# Fitting a nanobody to an HxlR-type helix-turn-helix protein

How can a binder cover hydrophobic side chains while satisfying the charged groups beside them? This largely helical site on an HTH hxlR-type domain-containing protein from Bacteroidota poses that problem, mixing leucines, isoleucines and a terminal phenylalanine with lysines and acidic residues.

Target sequence: MLQKCKEDQQLSISQKNLTTNIIQMKEAKCPAEELLKSIAGKWKPQILKLAIDNPIRFNALLRQLEGATKQAIATALKELETEGILSKETIKLKPLHIEYSLTEKGKKIIPLLQQLEDF

Starting nanobody (VHH): ELQLVESGGGLVQAGGSLTVSCAASGRVLMVLWVGWSRQAPGKERELVAGIRYFRGTIYADTVKGRFTISRDNAKNTLYLQMNSLKPEDTAMYYCAAKARSEELGWVIYWGQGTQVTVSG

All structures and binding outcomes here are computed estimates, not measurements. Each step is compared with the parent, the best design so far. Numbering is sequential along each chain and follows no antibody scheme.

## Step 1: p.Leu32Lys

What does a positive charge do at this CDR1 position?

Prediction: The edit is expected to reduce affinity. Binder Leu32 rests against target Leu116 and Glu117. Lysine cannot be placed reliably, but its charge may suit this packing role poorly.

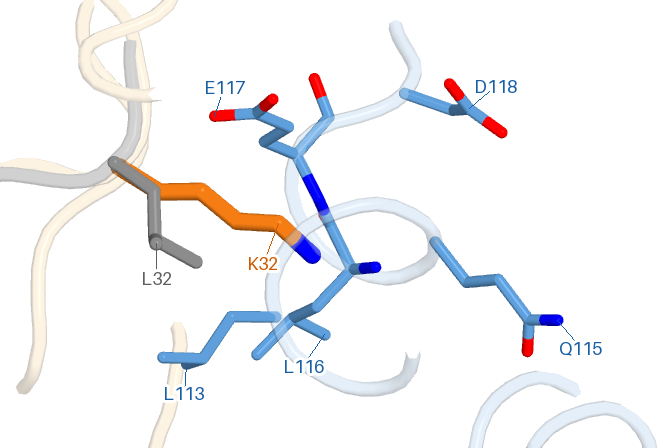
p.Leu32Lys on the parent's pose, with the old side chain gray, the new one orange and target residues, including Leu116 and Glu117, blue. Each close-up shows one of several predicted models, with close polar atoms joined by dashes; the text goes by what most predictions agree on, which may be fewer bonds.

## Step 2: p.Tyr53Leu, p.Leu104Ser, p.Ile108Val

How do smaller side chains in CDR2 and CDR3 fare?

Prediction: The variant underperforms in silico. Binder Tyr53 touches target Pro45 and Lys49, while binder Leu104 and Ile108 lack steady contacts. The new pose is uncertain, and no edit can be singled out.

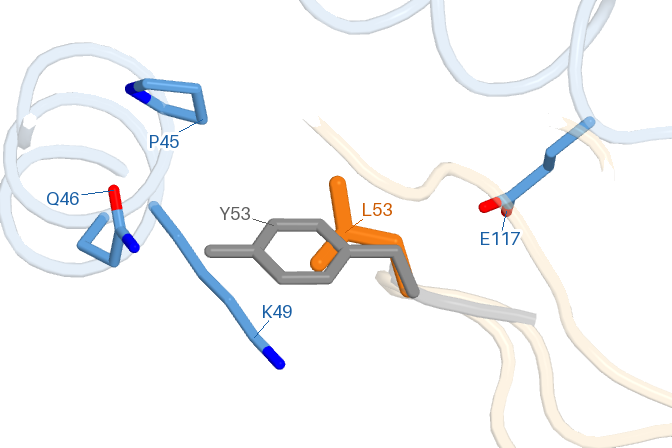
p.Tyr53Leu on the parent's pose, near target Pro45 and Lys49.

## Step 3: p.Arg55Gly

What follows from removing this CDR2 side chain?

Prediction: The modelled interaction gets weaker. Binder Arg55 forms salt bridges with target Glu117 and Asp118 and hydrogen-bonds to the target's Gln114 backbone. No dependable pose emerges, but glycine offers no side-chain bonds and may loosen the loop.

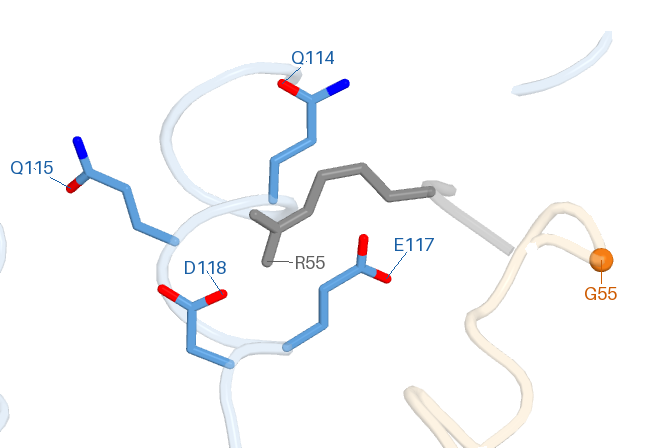
p.Arg55Gly on the parent's pose, near target Gln114, Glu117 and Asp118.

## Step 4: p.Ile51Tyr

Does an aromatic ring matter here in CDR2?

Prediction: Computed binding is essentially unchanged, so the parent stays. Binder Ile51 only grazes target Phe119, suggesting a peripheral role, although tyrosine's placement is uncertain.

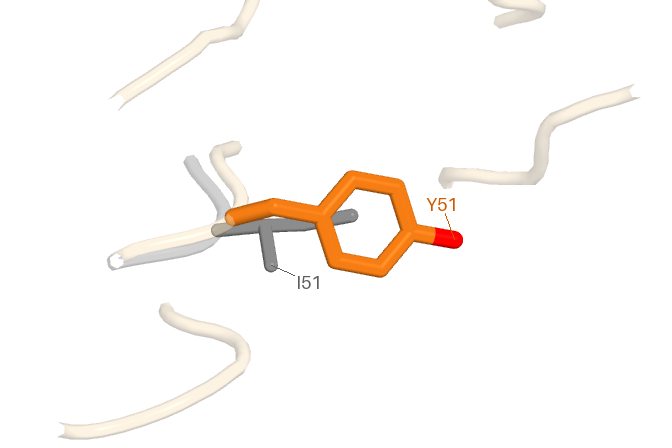
p.Ile51Tyr, with no target residue close enough to draw.

## Step 5: p.Leu29Trp, p.Phe54Leu, p.Trp106Glu

What happens when every CDR changes at once?

Prediction: The combination is expected to hurt. Binder Leu29 meets target Ala40, binder Trp106 meets target Leu116, and binder Phe54 lies against target residues including Ile52 and Leu113. Lost aromatic packing could be responsible, but the edits are confounded and the pose unresolved.

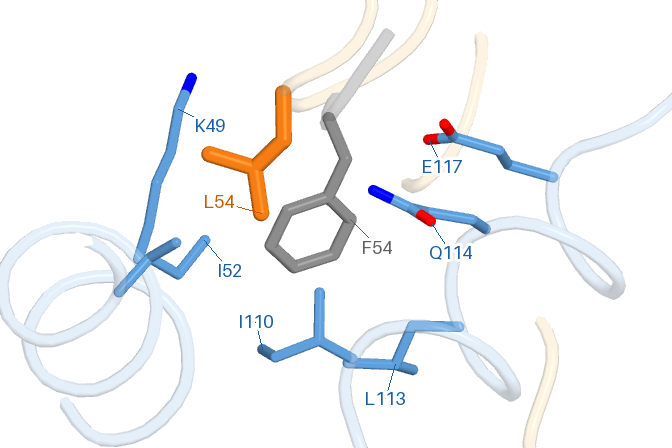
p.Phe54Leu on the parent's pose, near target Lys49, Ile52 and Leu113.

## Step 6: p.Trp33Ser

How does a small hydroxyl compare with a bulky CDR1 ring?

Prediction: Serine outperforms tryptophan in silico and is carried forward. Binder Ser33 keeps the contacts with target Glu117 and Phe119 and adds a hydrogen bond to the Glu117 backbone. Binder Arg52 gains a salt bridge to target Asp118, binder Lys98 bonds to that residue's backbone, and the binder's Leu104 backbone bonds to target Gln24. Removing bulk may let these polar partners meet.

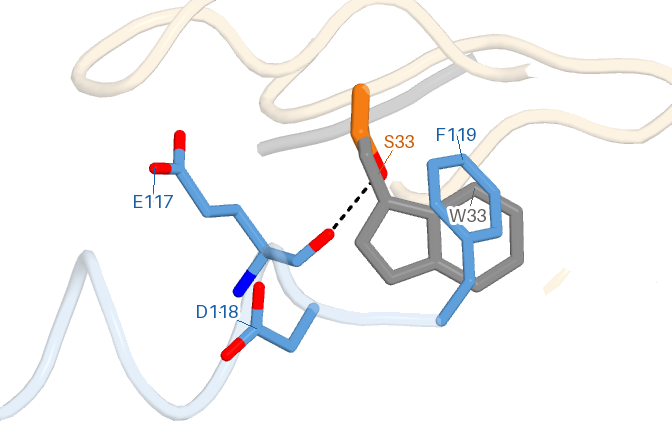
p.Trp33Ser beside target Glu117, Asp118 and Phe119.

## Step 7: p.Leu29Asp

What does an acid do in place of this CDR1 leucine?

Prediction: The edit is expected to enhance affinity and joins the parent. Binder Leu29 by now only brushes target Ala40, and aspartate makes no steady contact. Binder Arg100 loses both an unfavorable approach to target Lys37 and a salt bridge with target Glu33. These contacts do not clearly explain the gain.

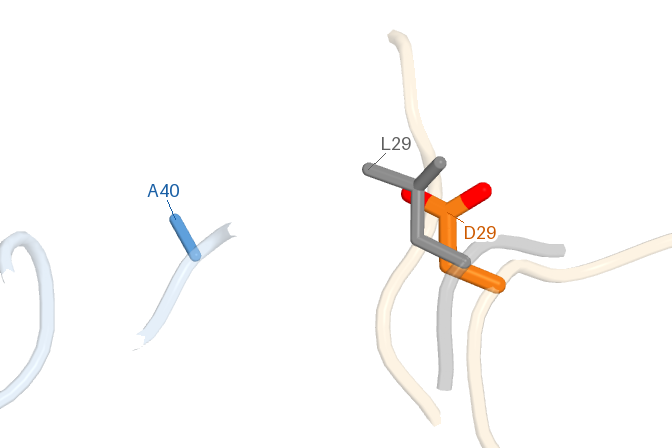
p.Leu29Asp near target Ala40.

## Step 8: p.Leu32Tyr, p.Arg52Asn, p.Trp106Tyr

How do two tyrosines and an amide fare together?

Prediction: Modelled binding is far weaker, with no reliable pose. In the parent, binder Leu32 and Trp106 both touch target Leu116, and binder Arg52 pairs with target Asp118. Any of the edits could contribute.

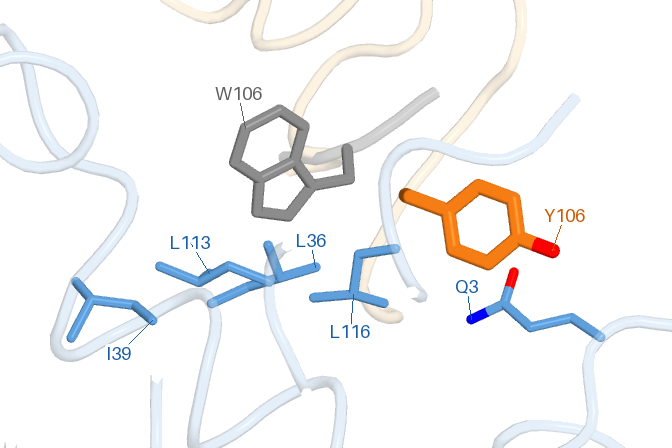
p.Trp106Tyr near target Leu36, Ile39 and Leu116.

## Step 9: p.Arg52Asn

What does this CDR2 edit do alone?

Prediction: It is expected to reduce affinity sharply. Binder Arg52 lies along target Glu117 and bridges to target Asp118. Short, neutral asparagine probably cannot replace that pairing, though its pose is uncertain. This edit could account for the previous step's loss.

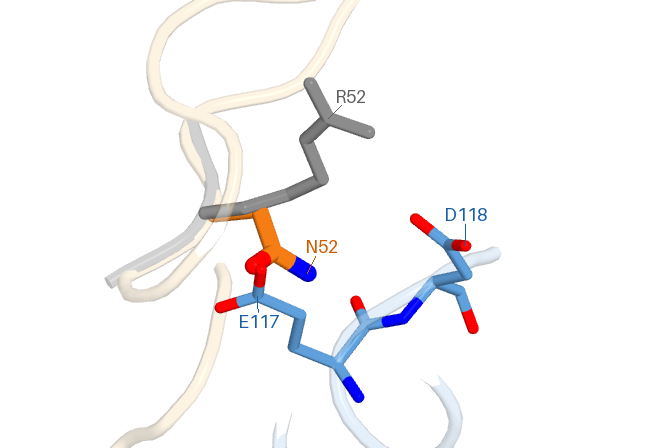
p.Arg52Asn on the parent's pose, near target Glu117 and Asp118.

## Step 10: p.Ala96Val

Does branching at the base of CDR3 matter?

Prediction: The variant ties with the parent in silico and is not kept. Unlike alanine, binder Val96 reaches target Phe119, and other contacts form with target Ile23 and Met25. Extra contacts need not mean stronger predicted binding.

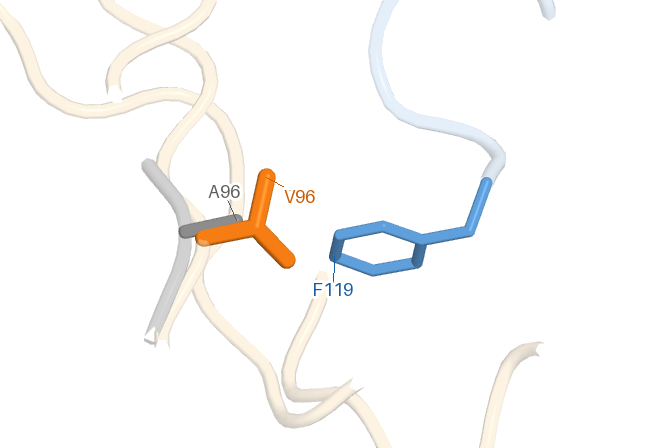
p.Ala96Val beside target Phe119.

## Step 11: p.Tyr53Leu

How does this CDR2 edit fare by itself on the current parent?

Prediction: The modelled interaction gets stronger, and leucine is kept. As the pose shifts, binder Leu53 adds target Pro45 to its packing against Gln46 and Lys49, while losing a backbone hydrogen bond to Lys49. Binder Leu32 also reaches target Leu113. A smaller hydrophobe may seat better. The loss in step 2 could reflect its companion edits or its different parent.

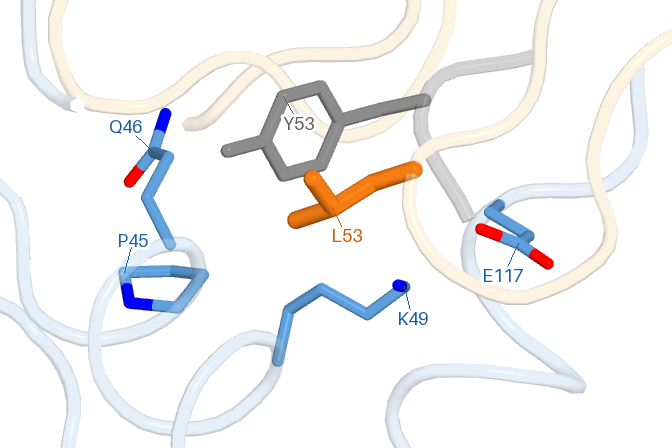
p.Tyr53Leu beside target Pro45, Gln46 and Lys49.

## Step 12: p.Leu53Val, p.Arg100Phe, p.Val107Arg

What comes of trimming CDR2 while changing CDR3 chemistry?

Prediction: The set is expected to help, and all three edits are carried forward. Binder Val53 lets go of target Lys49, and binder position 107 still lacks steady contacts. Binder Phe100 covers target Leu36, Lys37 and Ala40, where arginine met only Ala40. In the shifted pose, binder Asp29 bonds backbone to backbone with target Gly41. Added nonpolar packing is a plausible cause, but no edit is isolated.

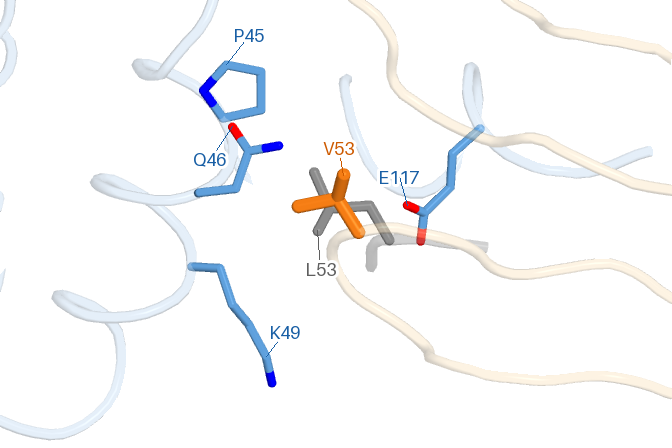
p.Leu53Val beside target Pro45, Gln46 and Lys49.

## Step 13: p.Val34Asp, p.Arg52Tyr, p.Arg55His

What if rings replace both CDR2 arginines and CDR1 gains an acid?

Prediction: The design underperforms in silico. Binder Tyr52 and His55 still touch target Glu117, but the salt bridges to it and target Asp118 disappear. Binder Asp34, like valine, only skims target Phe119. Poorer charge matching may explain the combined loss.

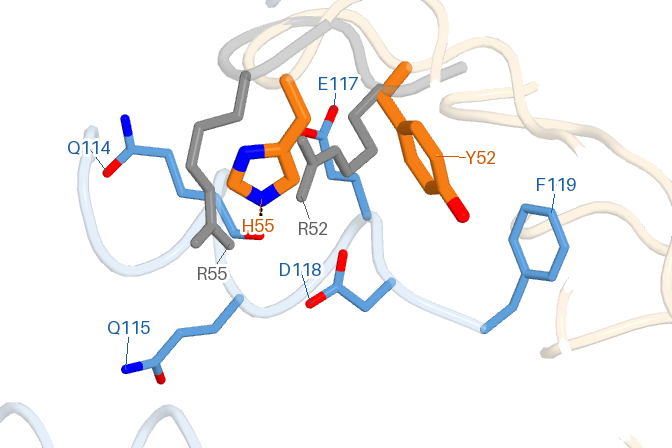
p.Arg55His and p.Arg52Tyr near target Gln114, Glu117, Asp118 and Phe119.

## Step 14: p.Phe54Lys

How does lysine compare with this CDR2 ring?

Prediction: The modelled interaction gets much weaker. Binder Phe54 fills a pocket lined by target residues including Pro45, Leu48, Lys49, Ile52, Ile110 and Leu113. Lysine has no trustworthy pose, but burying a charge there would probably be costly.

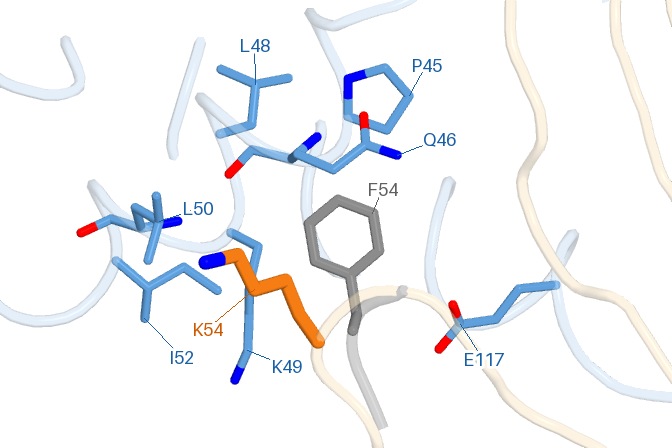
p.Phe54Lys on the parent's pose, near target Leu48, Lys49 and Ile52.

## Step 15: p.Arg55Ser

What happens with serine in place of this arginine?

Prediction: Expected affinity stays about level, and the parent is retained. Binder Ser55 loses the salt bridges and the contacts with target Gln114, yet hydrogen-bonds to target Glu117 through both backbone and side chain. Taken with the earlier glycine result, this suggests that polar bonding or loop stiffness matters more than charge here.

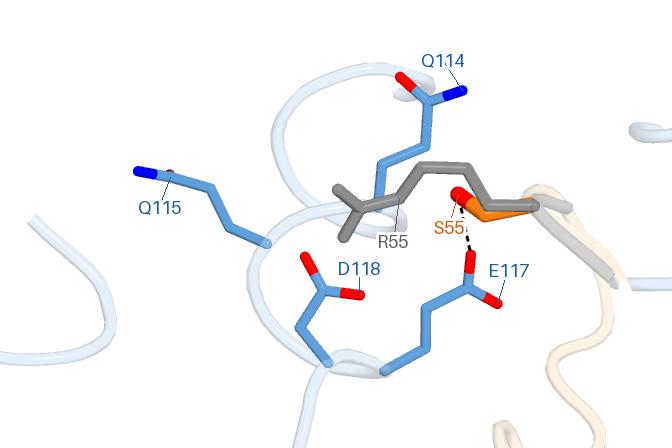
p.Arg55Ser beside target Gln114, Glu117 and Asp118.

## Step 16: p.Asp29Gln, p.Ser33Asn, p.Arg52His

How do these exchanges among polar residues fare?

Prediction: Together they are expected to hurt greatly. Binder Gln29 lacks aspartate's backbone bonds to target Gly41 and Lys42, while binder Asn33 keeps serine's contacts. Binder His52 bonds to the target's Glu117 backbone but forfeits the Asp118 salt bridge. That loss echoes other replacements of binder Arg52, though it is not isolated here.

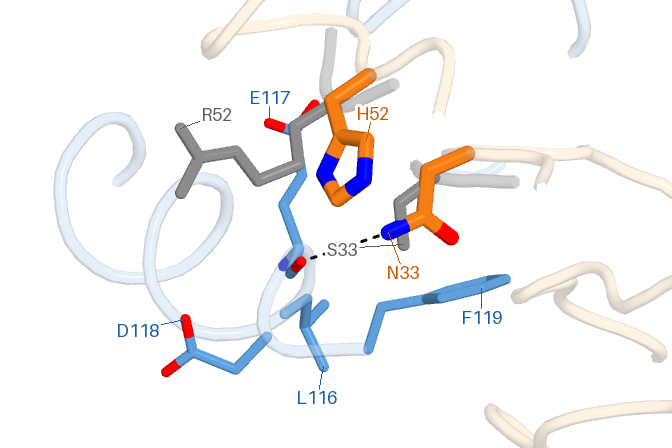
p.Ser33Asn and p.Arg52His near target Glu117, Asp118 and Phe119.

## Step 17: p.Phe54Asn

What does a neutral amide do in place of the ring?

Prediction: Computed binding is far weaker, and the pose is unresolved. Asparagine presumably cannot fill the target pocket around binder Phe54. Since lysine also fares badly, hydrophobic bulk appears to matter.

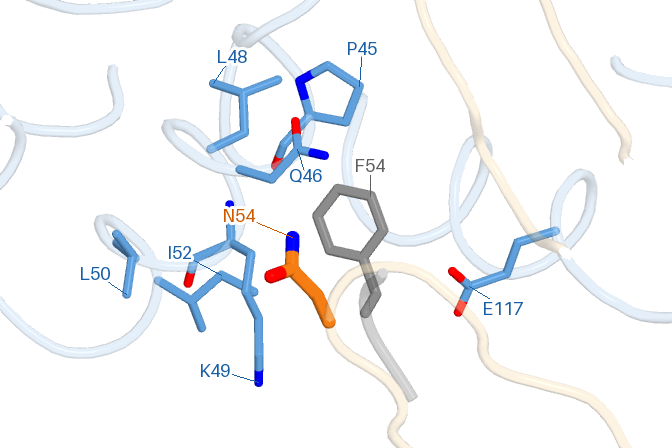
p.Phe54Asn on the parent's pose, near target Pro45, Leu48 and Ile52.

## Step 18: p.Gly50Asn

What follows from adding a side chain at this CDR2 position?

Prediction: The edit is expected to reduce affinity. Binder Asn50 presses against target Phe119, which glycine hardly reaches. However, binder Ser33 loses its packing there, as does binder Lys98 against target Asp118. The added bulk may displace useful neighbors.

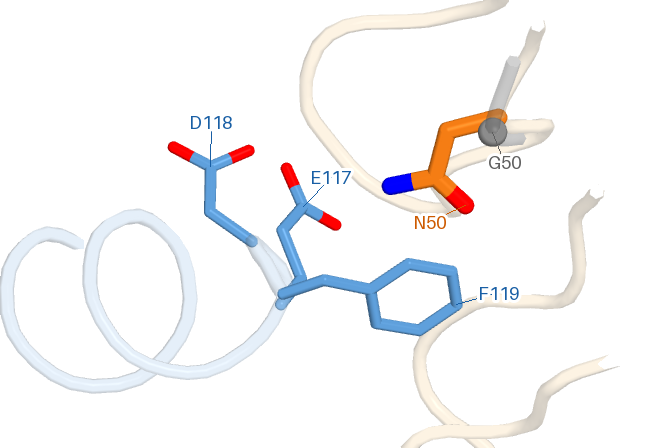
p.Gly50Asn near target Glu117, Asp118 and Phe119.

## The resulting design

The best design comes from step 12 and far outperforms the start in silico. It carries p.Leu29Asp, p.Trp33Ser, p.Tyr53Val, p.Arg100Phe and p.Val107Arg, and its interface is predicted with confidence.

Final sequence: ELQLVESGGGLVQAGGSLTVSCAASGRVDMVLSVGWSRQAPGKERELVAGIRVFRGTIYADTVKGRFTISRDNAKNTLYLQMNSLKPEDTAMYYCAAKAFSEELGWRIYWGQGTQVTVSG

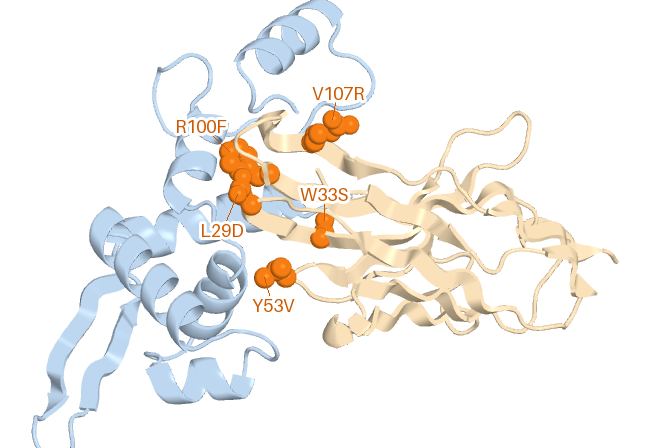
The whole final complex, with the target pale blue, the binder pale orange and side chains that differ from the start as orange spheres.

## What this target wants

The predictions favor two anchors on the binder: Phe54 in the target's hydrophobic pocket, and Arg52 paired with target Asp118. Around them, they favor a small polar side chain at binder position 33, a compact aliphatic one at 53, leucine at 32, and arginine or serine at 55. At binder position 29, aspartate is preferred to leucine. Binder Phe100 and Trp106 cover nonpolar surface around target Leu36, although neither is tested alone.

The predictions argue against polar or charged residues at binder position 54, replacing Arg52, and introducing lysine at 32, glycine at 55 or asparagine at 50.